Side-chain recognition between a minibinder and a DNA primase domain protein

The target is a Bacteroidota protein containing a DNA primase catalytic core N-terminal domain, and the sequence used may be just one domain of it: MKDLDQLFQSFETGIRSVKAAKPKEYLKSIGLDYNELRIGFNSGQFHHGKPQQVKDHFEALGVLKKSDMGVRDTSMTAYTVFGRYGIVFPLFDSENKVVNLYAQRFDMATPIAEYLNKKGLYPSYPTLNTKRLYIAPTLMDAASLLQSKALDHREAVLALHDGEFLNQHKQAVESLKELEQIIILKR

The starting binder is a 92-residue miniprotein: RLRVKVLPLPRRVPRRVRRLLENADADDPDADIVVRVEQDSRGLARVELRRKDDEVFREVRRGRFSPGELVEFVYRKVQEVDAELRRRRRRR

Modelled complex:
Amino acid sequence: MKDLDQLFQSFETGIRSVKAAKPKEYLKSIGLDYNELRIGFNSGQFHHGKPQQVKDHFEALGVLKKSDMGVRDTSMTAYTVFGRYGIVFPLFDSENKVVNLYAQRFDMATPIAEYLNKKGLYPSYPTLNTKRLYIAPTLMDAASLLQSKALDHREAVLALHDGEFLNQHKQAVESLKELEQIIILKR
Amino acid sequence: RLRVKVLPLPRRVPRRVRRLLENADADDPDADIVVRVEQDSRGLARVELRRKDDEVFREVRRGRFSPGELVEFVYRKVQEVDAELRRRRRRR
């Protein structure tokens, strides 16, 4: 059974596909590069053709939810899909395992941002030698700063969770014994 | 000694990242809300918040903070000031 690490890796393969022209165009339009950052594409089809046991596992991960569509659809089961037709970013625990996902769905006039859950940190837990830490208001802001390569080896960035400073953010900051400065970035 | 600053972030321009880094070192950042925080090695911190575009608002608090508690406190106060500014703009 795929865990979130393996599922995200399949999305990373998806963004690199020759068939992923539209997600590549979207990334270009927002100034992000999947060669510089860990970014995936979720076409919304990862569960198609899978046994029910696999789909039940995807529900347990939270990436599928059963939908109430019996009136409009002849299918036996319809699903609401996390991050359907969206670019996907990973969030990590302190052991560098993917424990959460962030997606921007761009198949509509205004892109929609979604988090799978409230776990993990983006881009990751900072290295313990971090001297200056930037706290970005959104994941996309953190991604842009990270891609810019303006941060040196004693600097790191953390994204807030949809504007929220969670307990794992607090714990990560407290673990940085060499920290001298924190920069809270504000819109 | 731990310092905390609040700086504006341009949305998505790589050239503007250089200006952000320059402002990280500056004492007079260009923002609607100016926050200055210093914490010594013993955890005693002085937090000062000031608003530039209205009556001088100055809040000073001293106390022991862990680094995480300090960030949480500053972030919460900034959100409170932002909410007040938005309410005043809507009343014009």

The site centers on a target strand, Q181 to K186, with which the binder's first strand pairs through backbone hydrogen bonds. On one side, the binder's first helix lies against target Y134, L145, S148, A150, I183 and L185. On the other, its second helix covers target L160, F165, I182 and I184. Charged target residues, including R132, K170, E174 and K186, border these largely nonpolar surfaces.

All structures and binding outcomes here are computed, not measured. Each variant is compared with the parent sequence, meaning the best design up to that point. Swaps always name binder residues.

The first variant combines L7Q and R11D. Binder L7, in the pairing strand, rests on target I183 and forms backbone hydrogen bonds with I184 and K186; R11, in the following loop, has no steady contact. The predicted effect on binding is unfavorable. Q7 keeps the leucine's contacts, while D11 only grazes target R187. A polar amide may be a poorer neighbor for isoleucine than leucine is, although the two swaps cannot be separated.

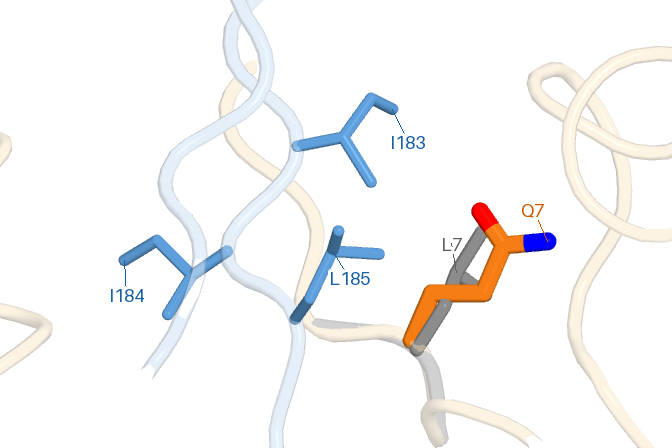
L7Q beside target I183, I184 and L185, with the old side chain in gray, the new one in orange and target residues in blue. Here and below, any dashes link polar atoms that lie close in one sampled model; the text goes by what most predictions agree on, which may be fewer bonds.

L7N and P8V alter the same leucine over target I183 and the adjacent proline, which lightly touches target K186. With this pair, the binder is predicted to hold the target far less firmly. The pose shifts: N7 hydrogen-bonds to target Q181, and its backbone pairs with I182 and I184 instead of I184 and K186. V8 lies against K186, and binder L2 loses its packing on target L179, E180 and Q181. The strand appears to slip out of register, perhaps because leucine and proline help to fix its position.

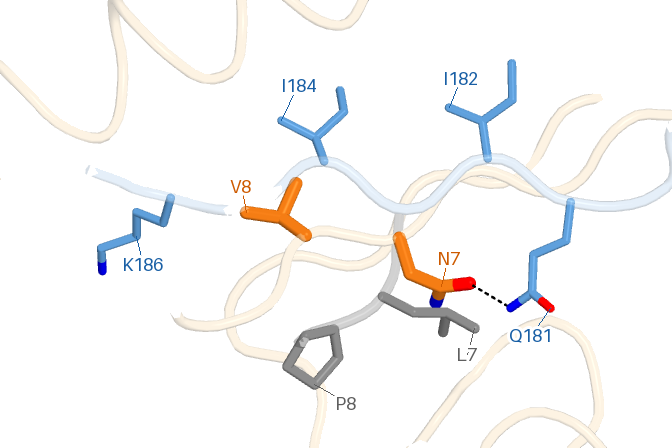
L7N and P8V with target Q181, I182, I184 and K186, the old binder laid onto the new pose.

Another variant carries L2R and L7R. Binder L2 nestles against target L179 through I182, at the opposite end of the paired strand from L7 and its partner I183. The computed outcome is a steep decline in binding. No reliable pose emerges, so new contacts cannot be described. Two further positive charges in an arginine-rich binder plausibly substitute poorly for nonpolar packing at the strand's ends.

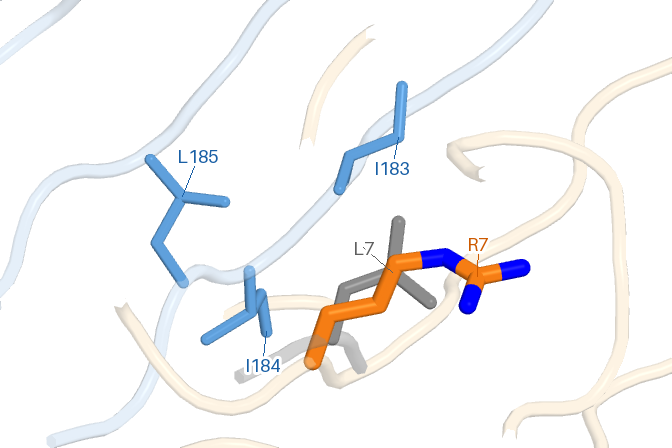
L7R with target I183, I184 and L185.

V71A and E72A shorten neighboring side chains in the second helix. V71 contacts target F165 and I182, while E72 lies on F165 and forms a salt bridge with target K170. The prediction for this pair is favorable. Both alanines still meet F165, and A71 keeps I182. The salt bridge is gone, but binder L9 gains contact with target R187, and binder I33 with K186. Smaller side chains may let the helix settle more comfortably against the aromatic ring, though neither swap can take individual credit. Both enter the parent sequence.

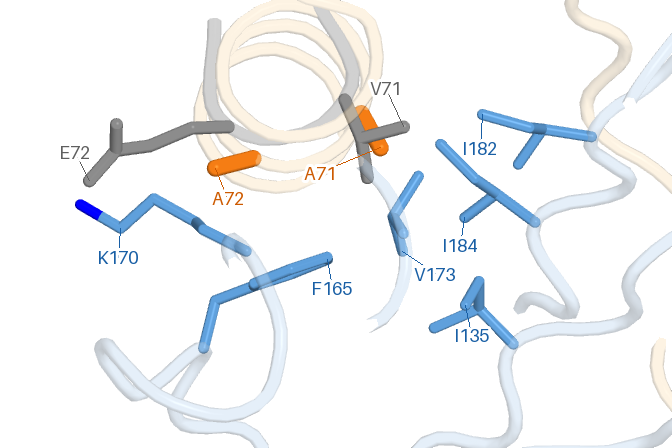
V71A and E72A among target F165, K170, V173, I182 and I184.

L20H and V74A involve both helices: L20 sits against target Y134 and L185, and V74 against target I184. Together they greatly weaken predicted binding. H20 finds no steady partner, and A74 scarcely reaches I184. Nonpolar contact is thus lost on both faces of the target strand, which probably explains the decline, in unknown shares.

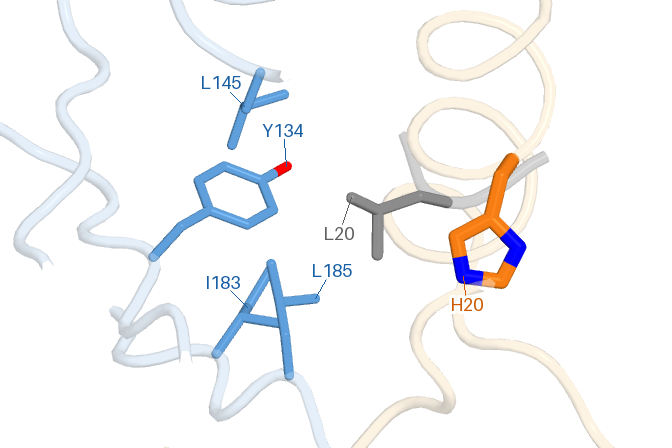
L20H with target Y134, L145, I183 and L185.

L7V and P8T return to the pairing strand, where L7 covers target I183 and P8 brushes L185 and K186. Their modelled effect on binding is unfavorable. V7 preserves the backbone bonds and touches both I183 and L185, while T8 makes only marginal contact with K186. Elsewhere, binder K5 loses I183, and binder R12 loses the packing and backbone hydrogen bond that it makes with target I30 in the parent. The pair may disturb the path from strand to loop, even though position 7 stays nonpolar.

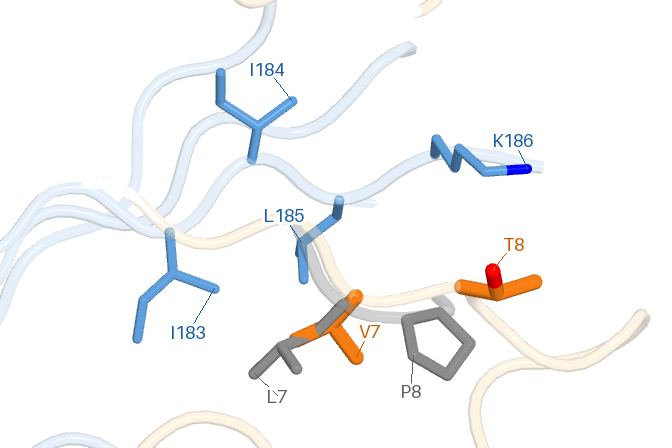
L7V and P8T beside target I183, I184, L185 and K186.

D82N replaces an aspartate in the second helix that forms a salt bridge with target K186. With this swap, the binder is expected to hold the target more firmly. N82 hydrogen-bonds to the same lysine, keeping a polar link without the charge. Binder V6, I33 and V78 also crowd around K186, and a neutral amide may be cheaper to withdraw from water there than a carboxylate. D82N joins V71A and E72A in the parent sequence.

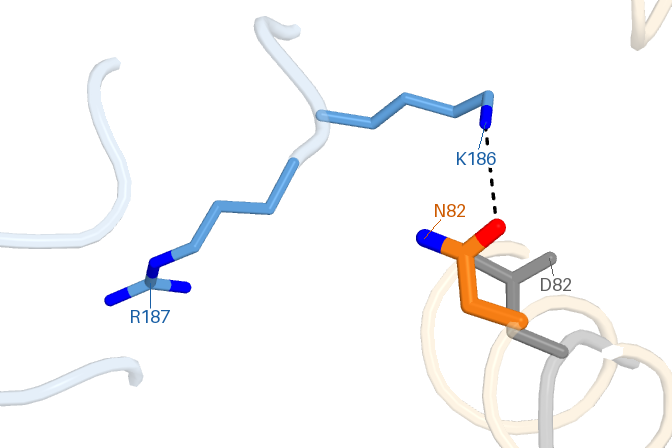
D82N with target K186 and R187.

V17A and L21I lie a turn apart in the first helix, where V17 contacts target S148 and L21 contacts target A150. The predicted result is a decline in binding. A17 merely skims L145, S148 and A150, and I21 packs against Y134 instead of A150. Binder V13 gains target S144 and L145, while R12 loses S144 and its bond to I30. The helix seems to reseat itself in a less suitable fit.

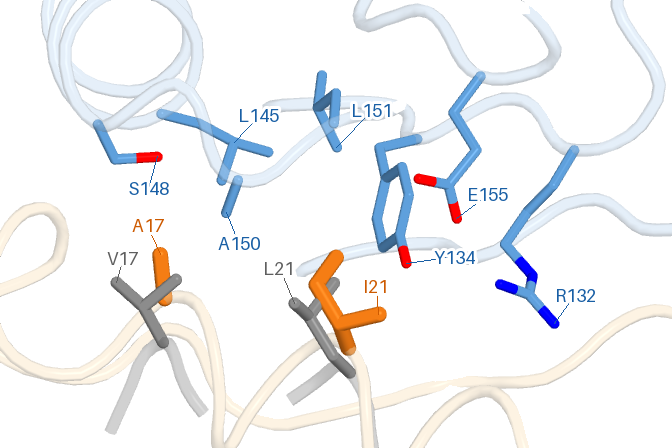
V17A and L21I near target Y134, L145, S148, A150 and L151.

P14Q changes a proline near the start of the first helix that has no steady contact with the target. The swap is computed to be strongly unfavorable, and the complex can no longer be modelled with confidence. Lost direct contacts cannot explain this. Proline restricts the backbone and often suits the first turn of a helix, so it may help to orient this segment.

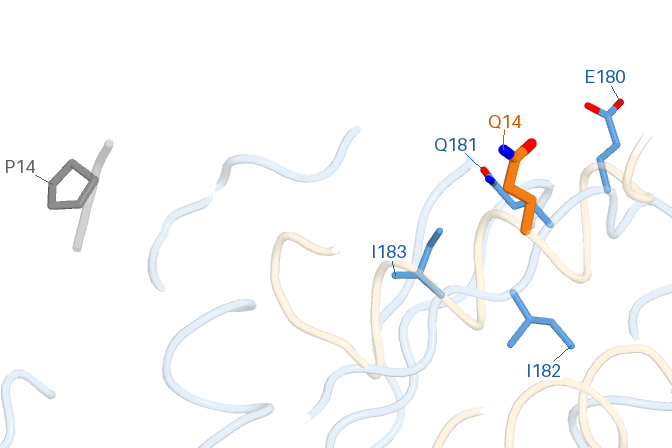
P14Q with target E180, Q181, I182 and I183, the variant laid onto the earlier design's pose.

R1G removes the binder's N-terminal side chain, which only grazes target E180. It sharply weakens predicted binding. G1 remains in marginal contact with E180, but binder K5 loses I183, and R12 loses S144 and its bond to I30. Weaker attraction to the glutamate or a looser strand end could contribute, yet the local contacts do not account for so large an effect.

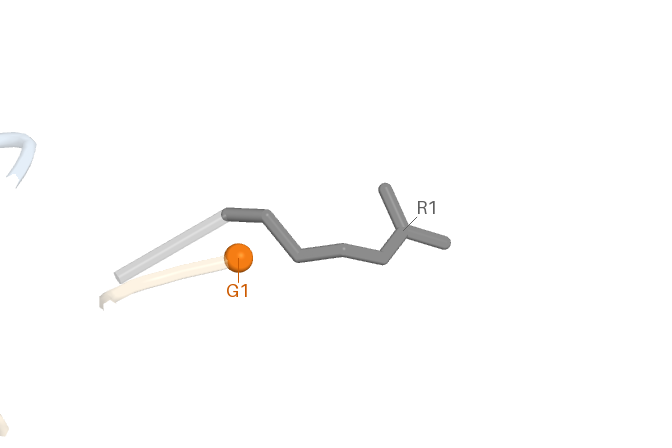
R1G, with no target residue close enough to be drawn.

V4I enlarges a residue of the pairing strand that, in the parent, sits just within reach of target I182 and I184. The expected effect on binding is unfavorable. I4 does pack against I184, and binder V17 gains target A150, but R12 again gives up its links to I30 and S144. The extra methyl group may nudge the binder out of position, so that closer local contact brings no overall benefit.

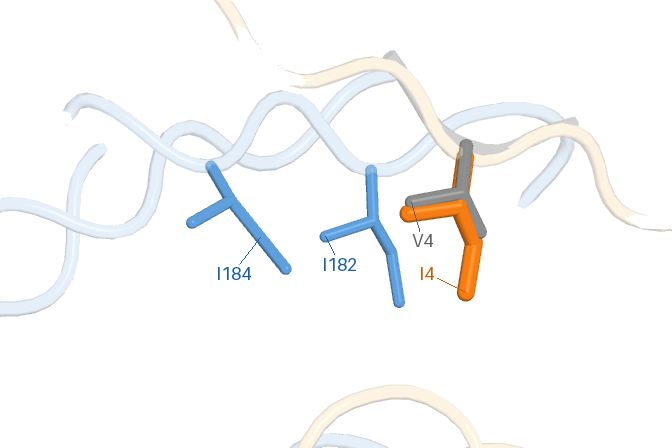
V4I beside target I182 and I184.

P14Q and L21I together replace the proline without a steady partner and the leucine on target A150. This variant is modelled as holding the target less firmly. Q14 is at the fringe of target G31, Q147 and S148, I21 touches Y134, A150 and L151 only lightly, and binder L20 loses L145. The loss is milder than with P14Q alone, which suggests that the effect of position 14 depends on how the rest of the helix sits.

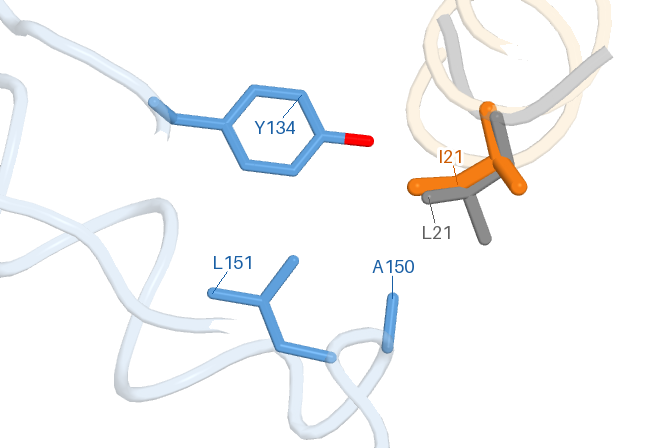
L21I, in the variant with P14Q, near target Y134, A150 and L151.

L21I also appears with P67V. L21 lies on target A150, while P67, at the start of the second helix, lightly touches target V173, E174 and I182. The computed outcome is a large decline in binding. I21 turns to Y134, binder L20 loses L145, and V67 remains peripheral to V173, L179 and I182. Losing proline's backbone restraint may matter, but neither swap is tested alone.

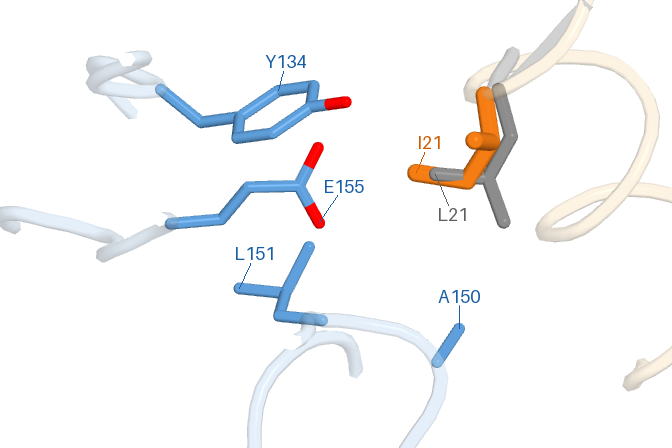
L21I, in the variant with P67V, near target Y134, A150, L151 and E155.

V17A by itself shortens the side chain that meets target S148. The prediction is strongly unfavorable. A17 barely reaches L145, S148 and A150, binder V13 picks up S144 and L145, and R12 loses S144 and its bond to I30. Valine's bulk probably supports the helix at this shallow patch. Because the loss is smaller when L21I accompanies V17A, isoleucine may partly compensate in a reseated helix, although no variant containing it surpasses the parent.

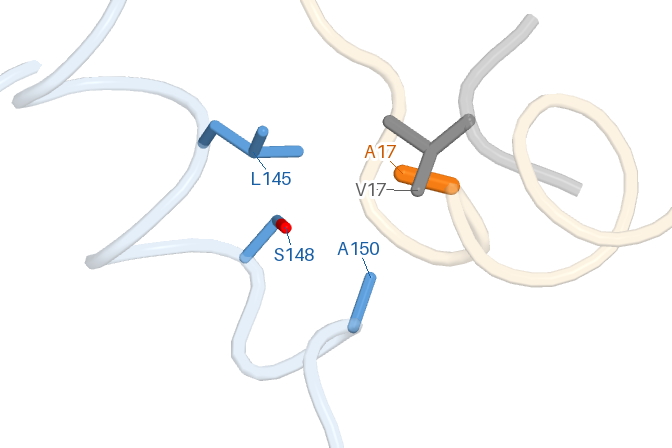
V17A with target L145, S148 and A150.

N23A changes a first-helix residue with no steady target contact. It weakens predicted binding. A23 likewise has no steady partner, and the contacts offer no explanation.

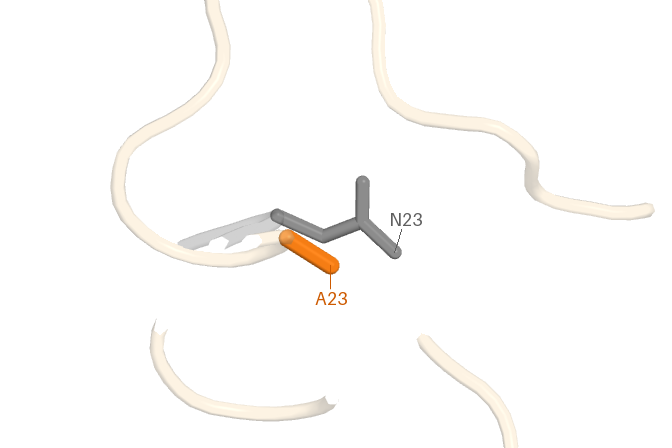
N23A, with no target residue near enough to be drawn.

The best design carries V71A, E72A and D82N, and is predicted, with a confidently modelled interface, to bind far better than the starting binder: RLRVKVLPLPRRVPRRVRRLLENADADDPDADIVVRVEQDSRGLARVELRRKDDEVFREVRRGRFSPGELAAFVYRKVQEVNAELRRRRRRR

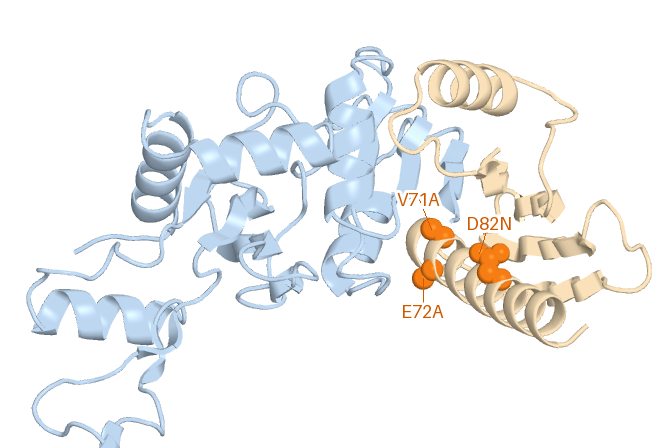
The whole final complex, with the target in pale blue, the binder in pale orange and side chains that differ from the start as orange spheres.

For this target, the predictions favor a binder strand paired in register with target E180 through K186, with leucines at binder positions 2 and 7 and valine rather than isoleucine at 4. On one face, they favor nonpolar V17, L20 and L21 against target S148, Y134, L145, L185 and A150. The best model also links binder R12 to target I30 and binder D25 to target R132. On the other face, it places V74 and Y75 on target I184, and the predictions favor alanines together at 71 and 72 against F165, with a neutral hydrogen-bonding side chain at 82 for K186. Neither starting salt bridge from the second helix appears necessary.

The predictions discourage variants that put polar or charged residues in place of the contacting leucines, shrink V17, or replace the prolines at 8, 14 and 67, although several of these changes are seen only in pairs. They also favor keeping R1 and N23, despite little or no contact with the target.